A phenylalanine on a short helix sat at the heart of this site, with binder side chains gathered around its ring. It belonged to the target, a helix-turn-helix DNA binding domain protein from Zitchvirus, and its partner was a three-helix minibinder of 64 residues. Binding was never measured; all the structures and outcomes here are computed predictions.

Target: MPACTSCGEKIIFATTANGKQMPVDELPNMTKGNQRLVRLDDGLWGAESLGAVAAQQARDAGELLYLSHFATCPRGPAHRRR

Starting binder: NMSPQEKWNEFMRIMEDIVDIVKKLGLSPSERNKAKKVLADIGDKMGFDYPKKDFDDMFDEMVQ

Here is the predicted structure of the unmutated complex.
């Protein structure tokens, strides 16, 4: 199960439009979420970044949106997990 | 070939080590900015993508 080794929170590695990986929190964030997760043809996750207006509109319409883990990592006991 | 999970584990370890050095040496804001840019470049070369603000805020919190 993917997780951040620094904080232990569950994360998803989603492929971005640039072909890179974004660590995304498994739990949606309906206040600030700006990443749309989509299921790709290979069964992996893709991430599409939404601008602030589009993200607010999507959340208002009930779509679940997510945040990069960089935005939420509590960064505490990370040093003990080397 | 490293998996995304293995790359994430390694990137976080590198970041923690650099943050520890920044704090122990009391690096200046200018020196902290240079360290942040090096880490961002490493993350990019390891194949990670993320909003710059999210990374910057995380680093800034870690070095407090």

That phenylalanine was target F70. Binder helix 1 laid W8 against it and against target F13, the loop after helix 2 ran along the target strand around Q21, and helix 3 met F70 through D54, F55 and M58. Each mutant was built on and compared with the template, the best design up to that point, which at first was the starting binder.

Introducing D54F into the binder sharply lowered its predicted affinity. In helix 3, D54 had hydrogen-bonded to target S68 while resting against F70 and A71. The mutant could not be placed reliably on the target, so its contacts were unknown, but a phenyl ring cannot make that hydrogen bond and may have been too bulky.

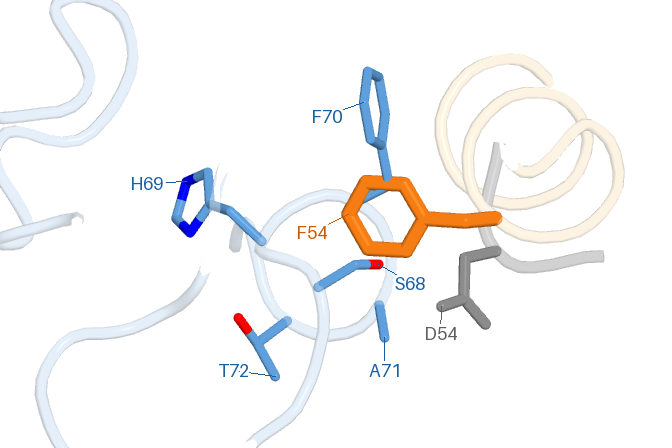
D54F overlaid on the template's pose near target S68, F70 and A71, with the old side chain gray, the new one orange and target residues blue. Only one of the repeated predictions is pictured each time, with dashes for its possible hydrogen bonds; some don't hold up in repeat predictions, and the text doesn't count them.

Predicted binding, given D49L, dropped. This binder loop residue kept its backbone hydrogen bond with target Q21 and still lay against T16 and K20, but its hydrogen bonds to T16 and N18 disappeared. A greasy side chain was probably a poor match for these polar neighbors.

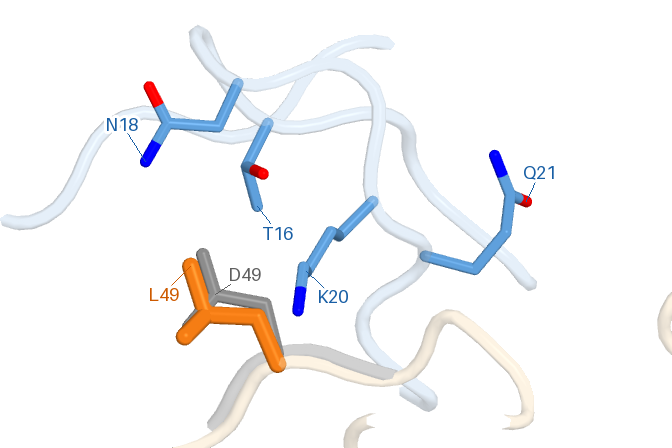
D49L beside target T16, N18, K20 and Q21.

I'd call Y50N a loser for modelled binding. Both side chains touched target F70 from the binder loop, though a small amide offers a ring less surface than tyrosine does. Binder D54 also lost its hydrogen bond to target S68, and binder D49 its contact with target K20, suggesting that the tyrosine helped hold its surroundings in place.

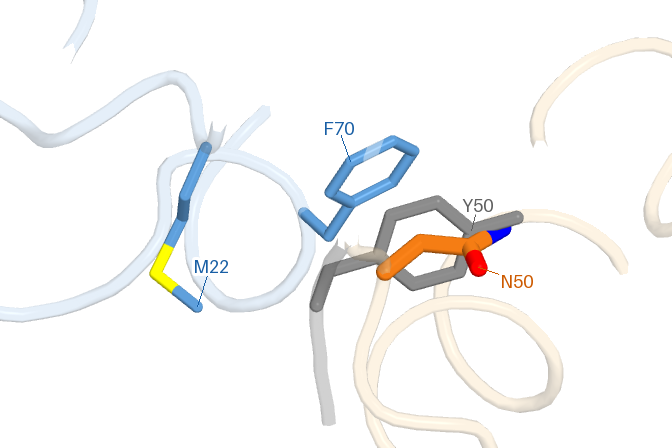
Y50N with target M22 and F70.

E16R was worth a look, because it reversed a charge without moving predicted binding. In helix 1, a hydrogen bond to target S6 gave way to contact with target P77, apparently an even trade. The template stayed as it was.

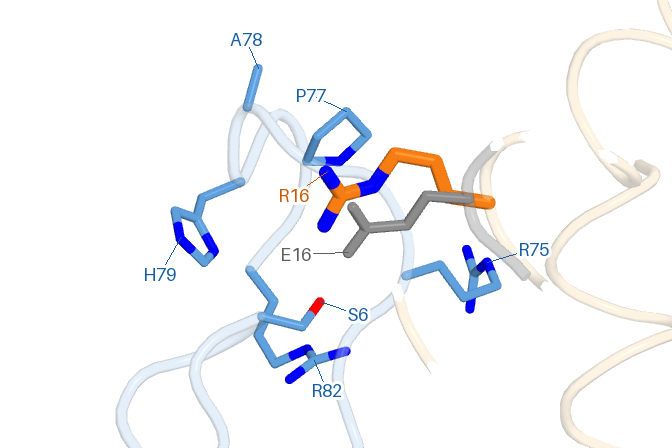
E16R near target S6, R75 and P77.

Introducing P4V+D49E raised the binder's predicted affinity, and this mutant became the template. In helix 1, V4 kept proline's contact with target F13 and also reached Q21. In the loop, the longer E49 preserved the hydrogen bonds to target T16, N18 and Q21 and added packing against N18. Elsewhere, binder D44 gained a backbone hydrogen bond to target K20, while binder W8 lost touch with target H69. The added packing may have helped, but this comparison could not divide the credit between the mutations.

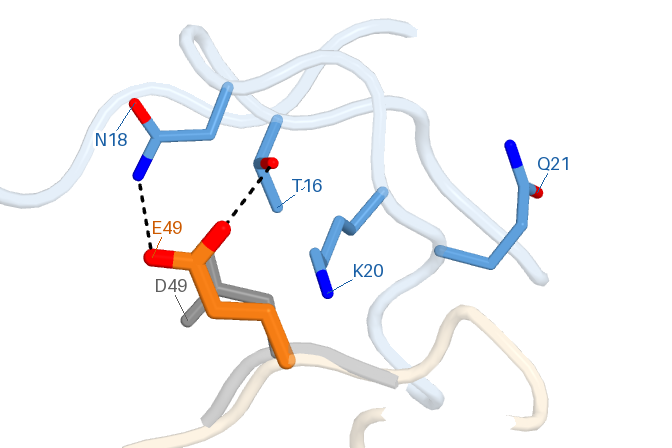
D49E among target T16, N18, K20 and Q21.

Computed binding, given N9H, stayed level. In this template N9, in helix 1, simply leaned on target T5, and histidine added a hydrogen bond to it. The binder's C-terminal end also picked up contacts with target H79 and R80, including a salt bridge from binder E61 to R80. These additions brought no clear benefit, and N9 was retained.

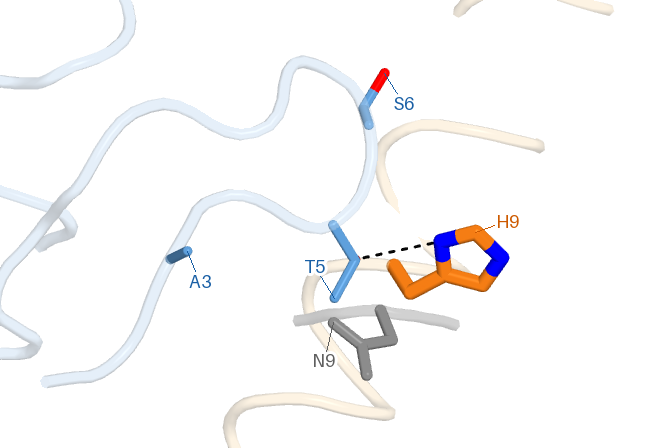
N9H next to target A3, T5 and S6.

I'd call D44S+G47W a loss for predicted binding. In helix 2, serine replaced the salt bridge to target K20 with a hydrogen bond. In the loop, tryptophan lay against that lysine and kept the backbone bond with target Q21. The missing charge pair, the added bulk or both could have been responsible.

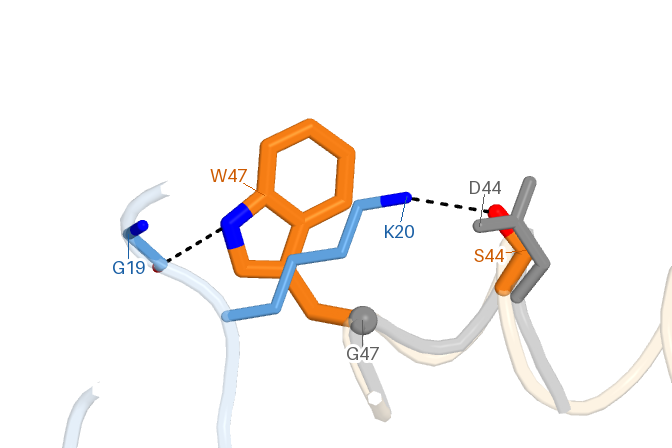
D44S+G47W beside target G19 and K20.

G43L deserved a look, because it improved modelled binding, and it was carried into the template. Glycine in helix 2 had made no lasting contact with the target, whereas leucine reached F70. Binder E49 also gained contact with target M22, although binder F11 and M15 came away from F70 and D44 lost its backbone bond to target K20. Leucine plausibly covered the ring better, and it also generally favors a helix more than glycine does.

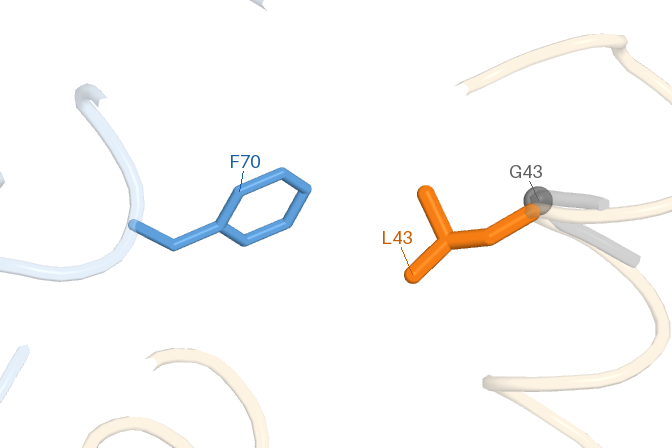
G43L with target F70.

Introducing W8F lowered the expected affinity. From helix 1, phenylalanine touched target C4, F13, P23, H69 and F70, just as tryptophan had in this template, and even added I11. Binder M58, however, lost contact with target C73. The contacts did not readily explain the decline; perhaps the larger indole filled this hydrophobic patch more completely.

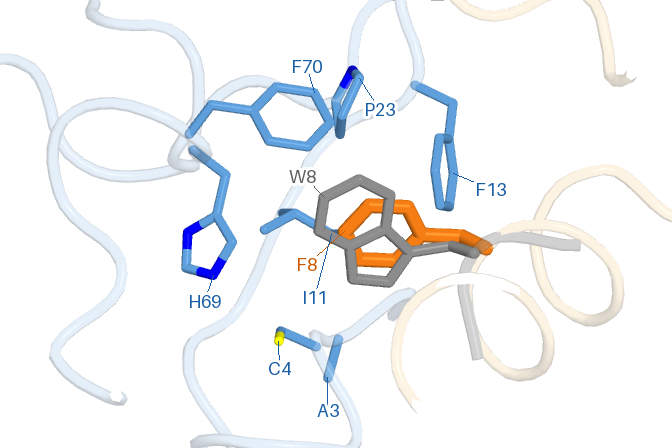
W8F amid target C4, I11, F13, P23, H69 and F70.

With E16H, predicted binding rose, and the mutant took over as the template. By this stage E16 had both a hydrogen bond to target S6 and a salt bridge with R75. Histidine kept the former and gave up the latter, while binder M58 gained contact with R75. Freeing that arginine to lie against helix 3 may have helped, and histidine, unlike the arginine tried at this position, still held S6.

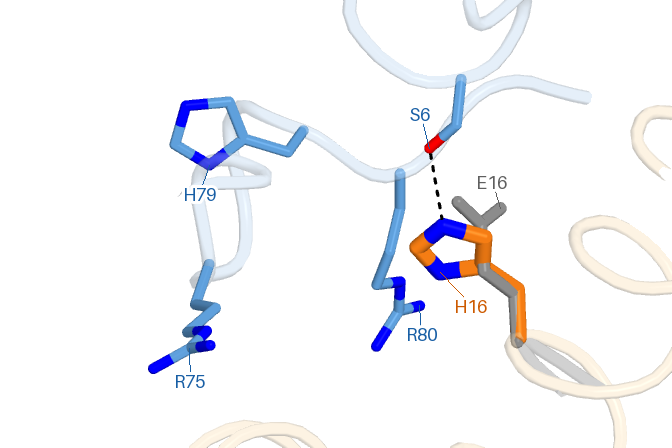
E16H near target S6, R75, H79 and R80.

I'd call N9Q+R13K neutral for predicted binding, and neither helix 1 mutation was kept. Glutamine still touched target T5 but lacked the hydrogen bond that N9 made in this template. Binder position 13 had no persistent target contact with either side chain. Together with N9H, this suggested that the hydrogen bond to T5 mattered little.

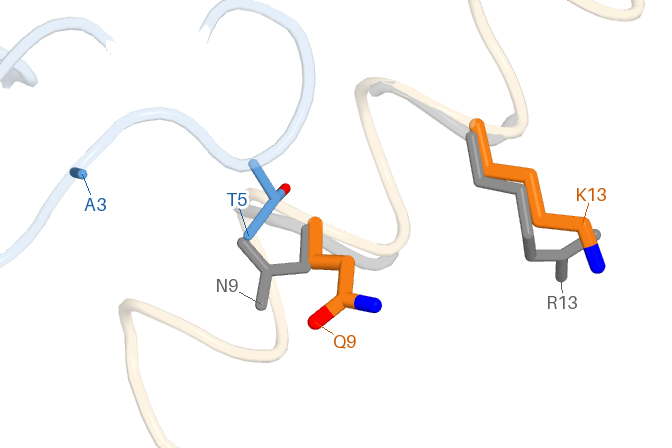
N9Q+R13K with target A3 and T5.

D54W was worth examining, because it severely impaired computed binding. Tryptophan stayed against target F70 and A71 but exchanged the hydrogen bond to S68 for one to the F70 backbone. The binder shifted on the target, separating its H16 from target S6 and its P51 from target M22 and S68. It seemed that a large ring fitted here only at the expense of the wider interface.

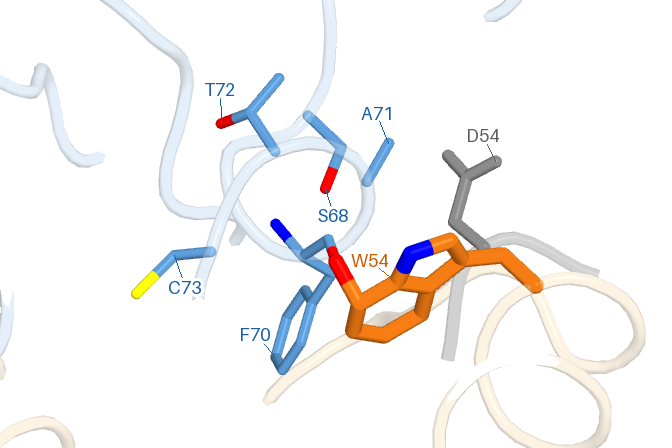
D54W beside target S68, F70, A71 and C73.

Introducing E49G left the predicted affinity about where it was, so the template kept E49. Removing the side chain erased the hydrogen bonds to target T16 and N18 and the packing against T16 and M22, yet the backbone bond with Q21 survived. Binder D44 swapped its salt bridge with target K20 for a backbone hydrogen bond. This put D49L in a new light: although the templates differed, leucine's presence had probably cost more than the missing hydrogen bonds.

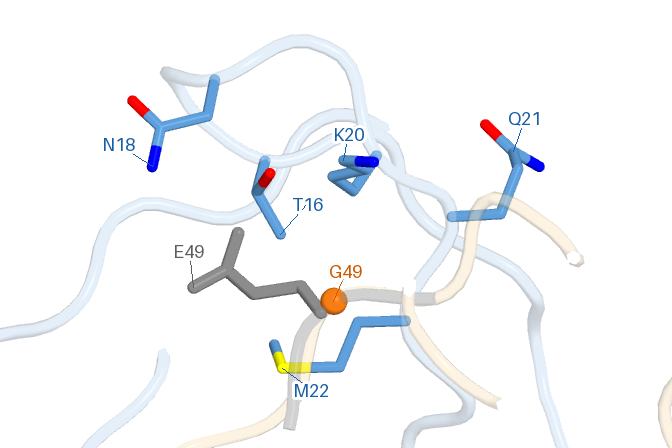
E49G near target T16, N18, Q21 and M22.

Modelled binding, given D54M, fell. Methionine maintained contact with target F70 and A71 but lost the hydrogen bond to S68. The penalty was smaller than for either aromatic residue, as one might expect if losing that bond was costly and rigid bulk made matters worse.

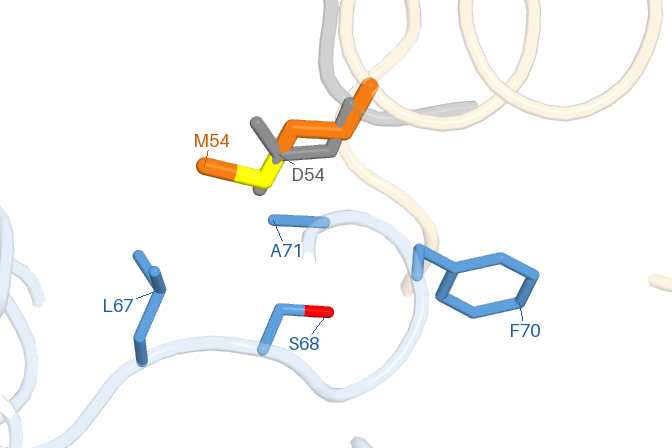
D54M with target L67, S68, F70 and A71.

I'd call G47D a draw for predicted binding, and glycine stayed in the template. Either residue made the loop's backbone hydrogen bond with target Q21, which needs no particular side chain. Glycine therefore seemed dispensable here, at least when its replacement was small.

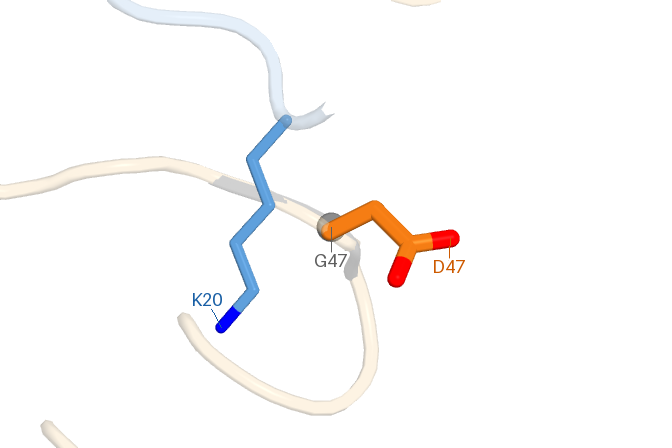
G47D next to target K20.

E49D merited a look, because restoring the starting residue did not move computed binding. Aspartate made the same hydrogen bonds to target T16, N18 and Q21, touching K20 in place of M22, and the template again kept E49. This hinted that P4V had driven the gain from P4V+D49E, though the background had since changed and P4V was never tried alone.

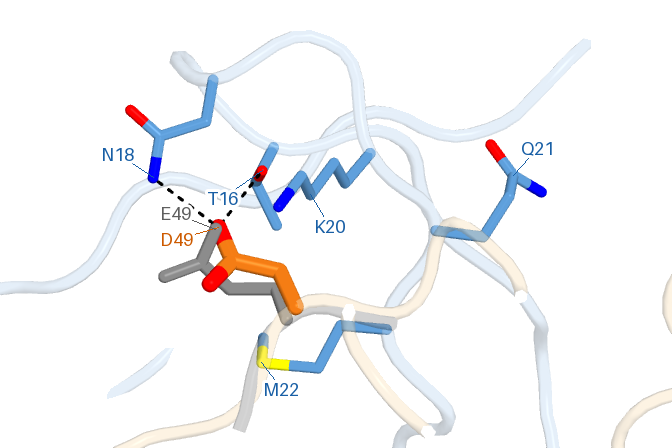
E49D among target T16, N18, K20, Q21 and M22.

Introducing P51L greatly lowered the predicted affinity. Proline had nestled against target M22 and S68 from the loop leading into helix 3. With leucine, no trustworthy arrangement of the complex emerged, leaving no new contacts to read. Proline's compact, rigid ring may have both fitted the space and shaped the loop.

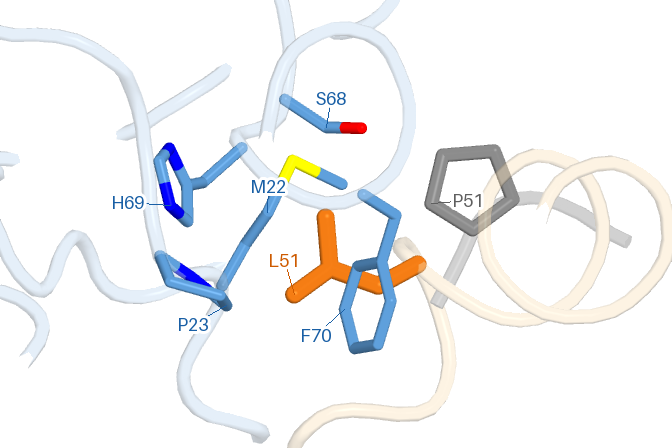
P51L overlaid on the template's pose near target M22, P23, S68 and F70.

The best design overall was thus the template carrying P4V+E16H+G43L+D49E. It was predicted to bind far better than the starting binder, and its interface was modelled with confidence.

Final binder: NMSVQEKWNEFMRIMHDIVDIVKKLGLSPSERNKAKKVLADILDKMGFEYPKKDFDDMFDEMVQ

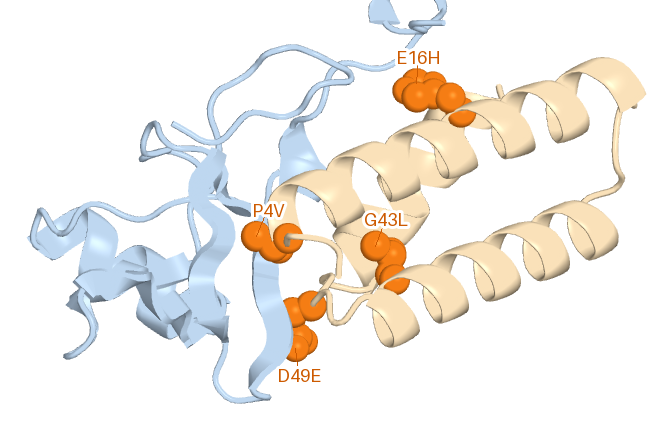
The whole final complex, with the target pale blue, the binder pale orange and side chains that differ from the start shown as orange spheres.

For this target, the predictions favored a binder that surrounded target F70 with hydrophobic side chains: W8, L43, Y50, F55 and M58. Size appeared to help, since tryptophan beat phenylalanine at binder position 8, leucine beat glycine at 43 and tyrosine beat asparagine at 50. Beside target S68, they favored compact residues, with proline at binder position 51 and a hydrogen-bonding aspartate at 54. Histidine was preferred at binder position 16, facing target S6, and valine probably helped at position 4, joining binder F48 against target F13 and Q21.

Along the target strand, the favored designs paired the backbone of binder positions 47 and 49 with target Q21, and glycine or an acidic residue served at either. Binder position 9 likewise tolerated other polar side chains. The changes to avoid, according to the predictions, were leucine at 49, methionine at 54, the combination D44S+G47W and, above all, a bulky aromatic at 54 or leucine in place of P51.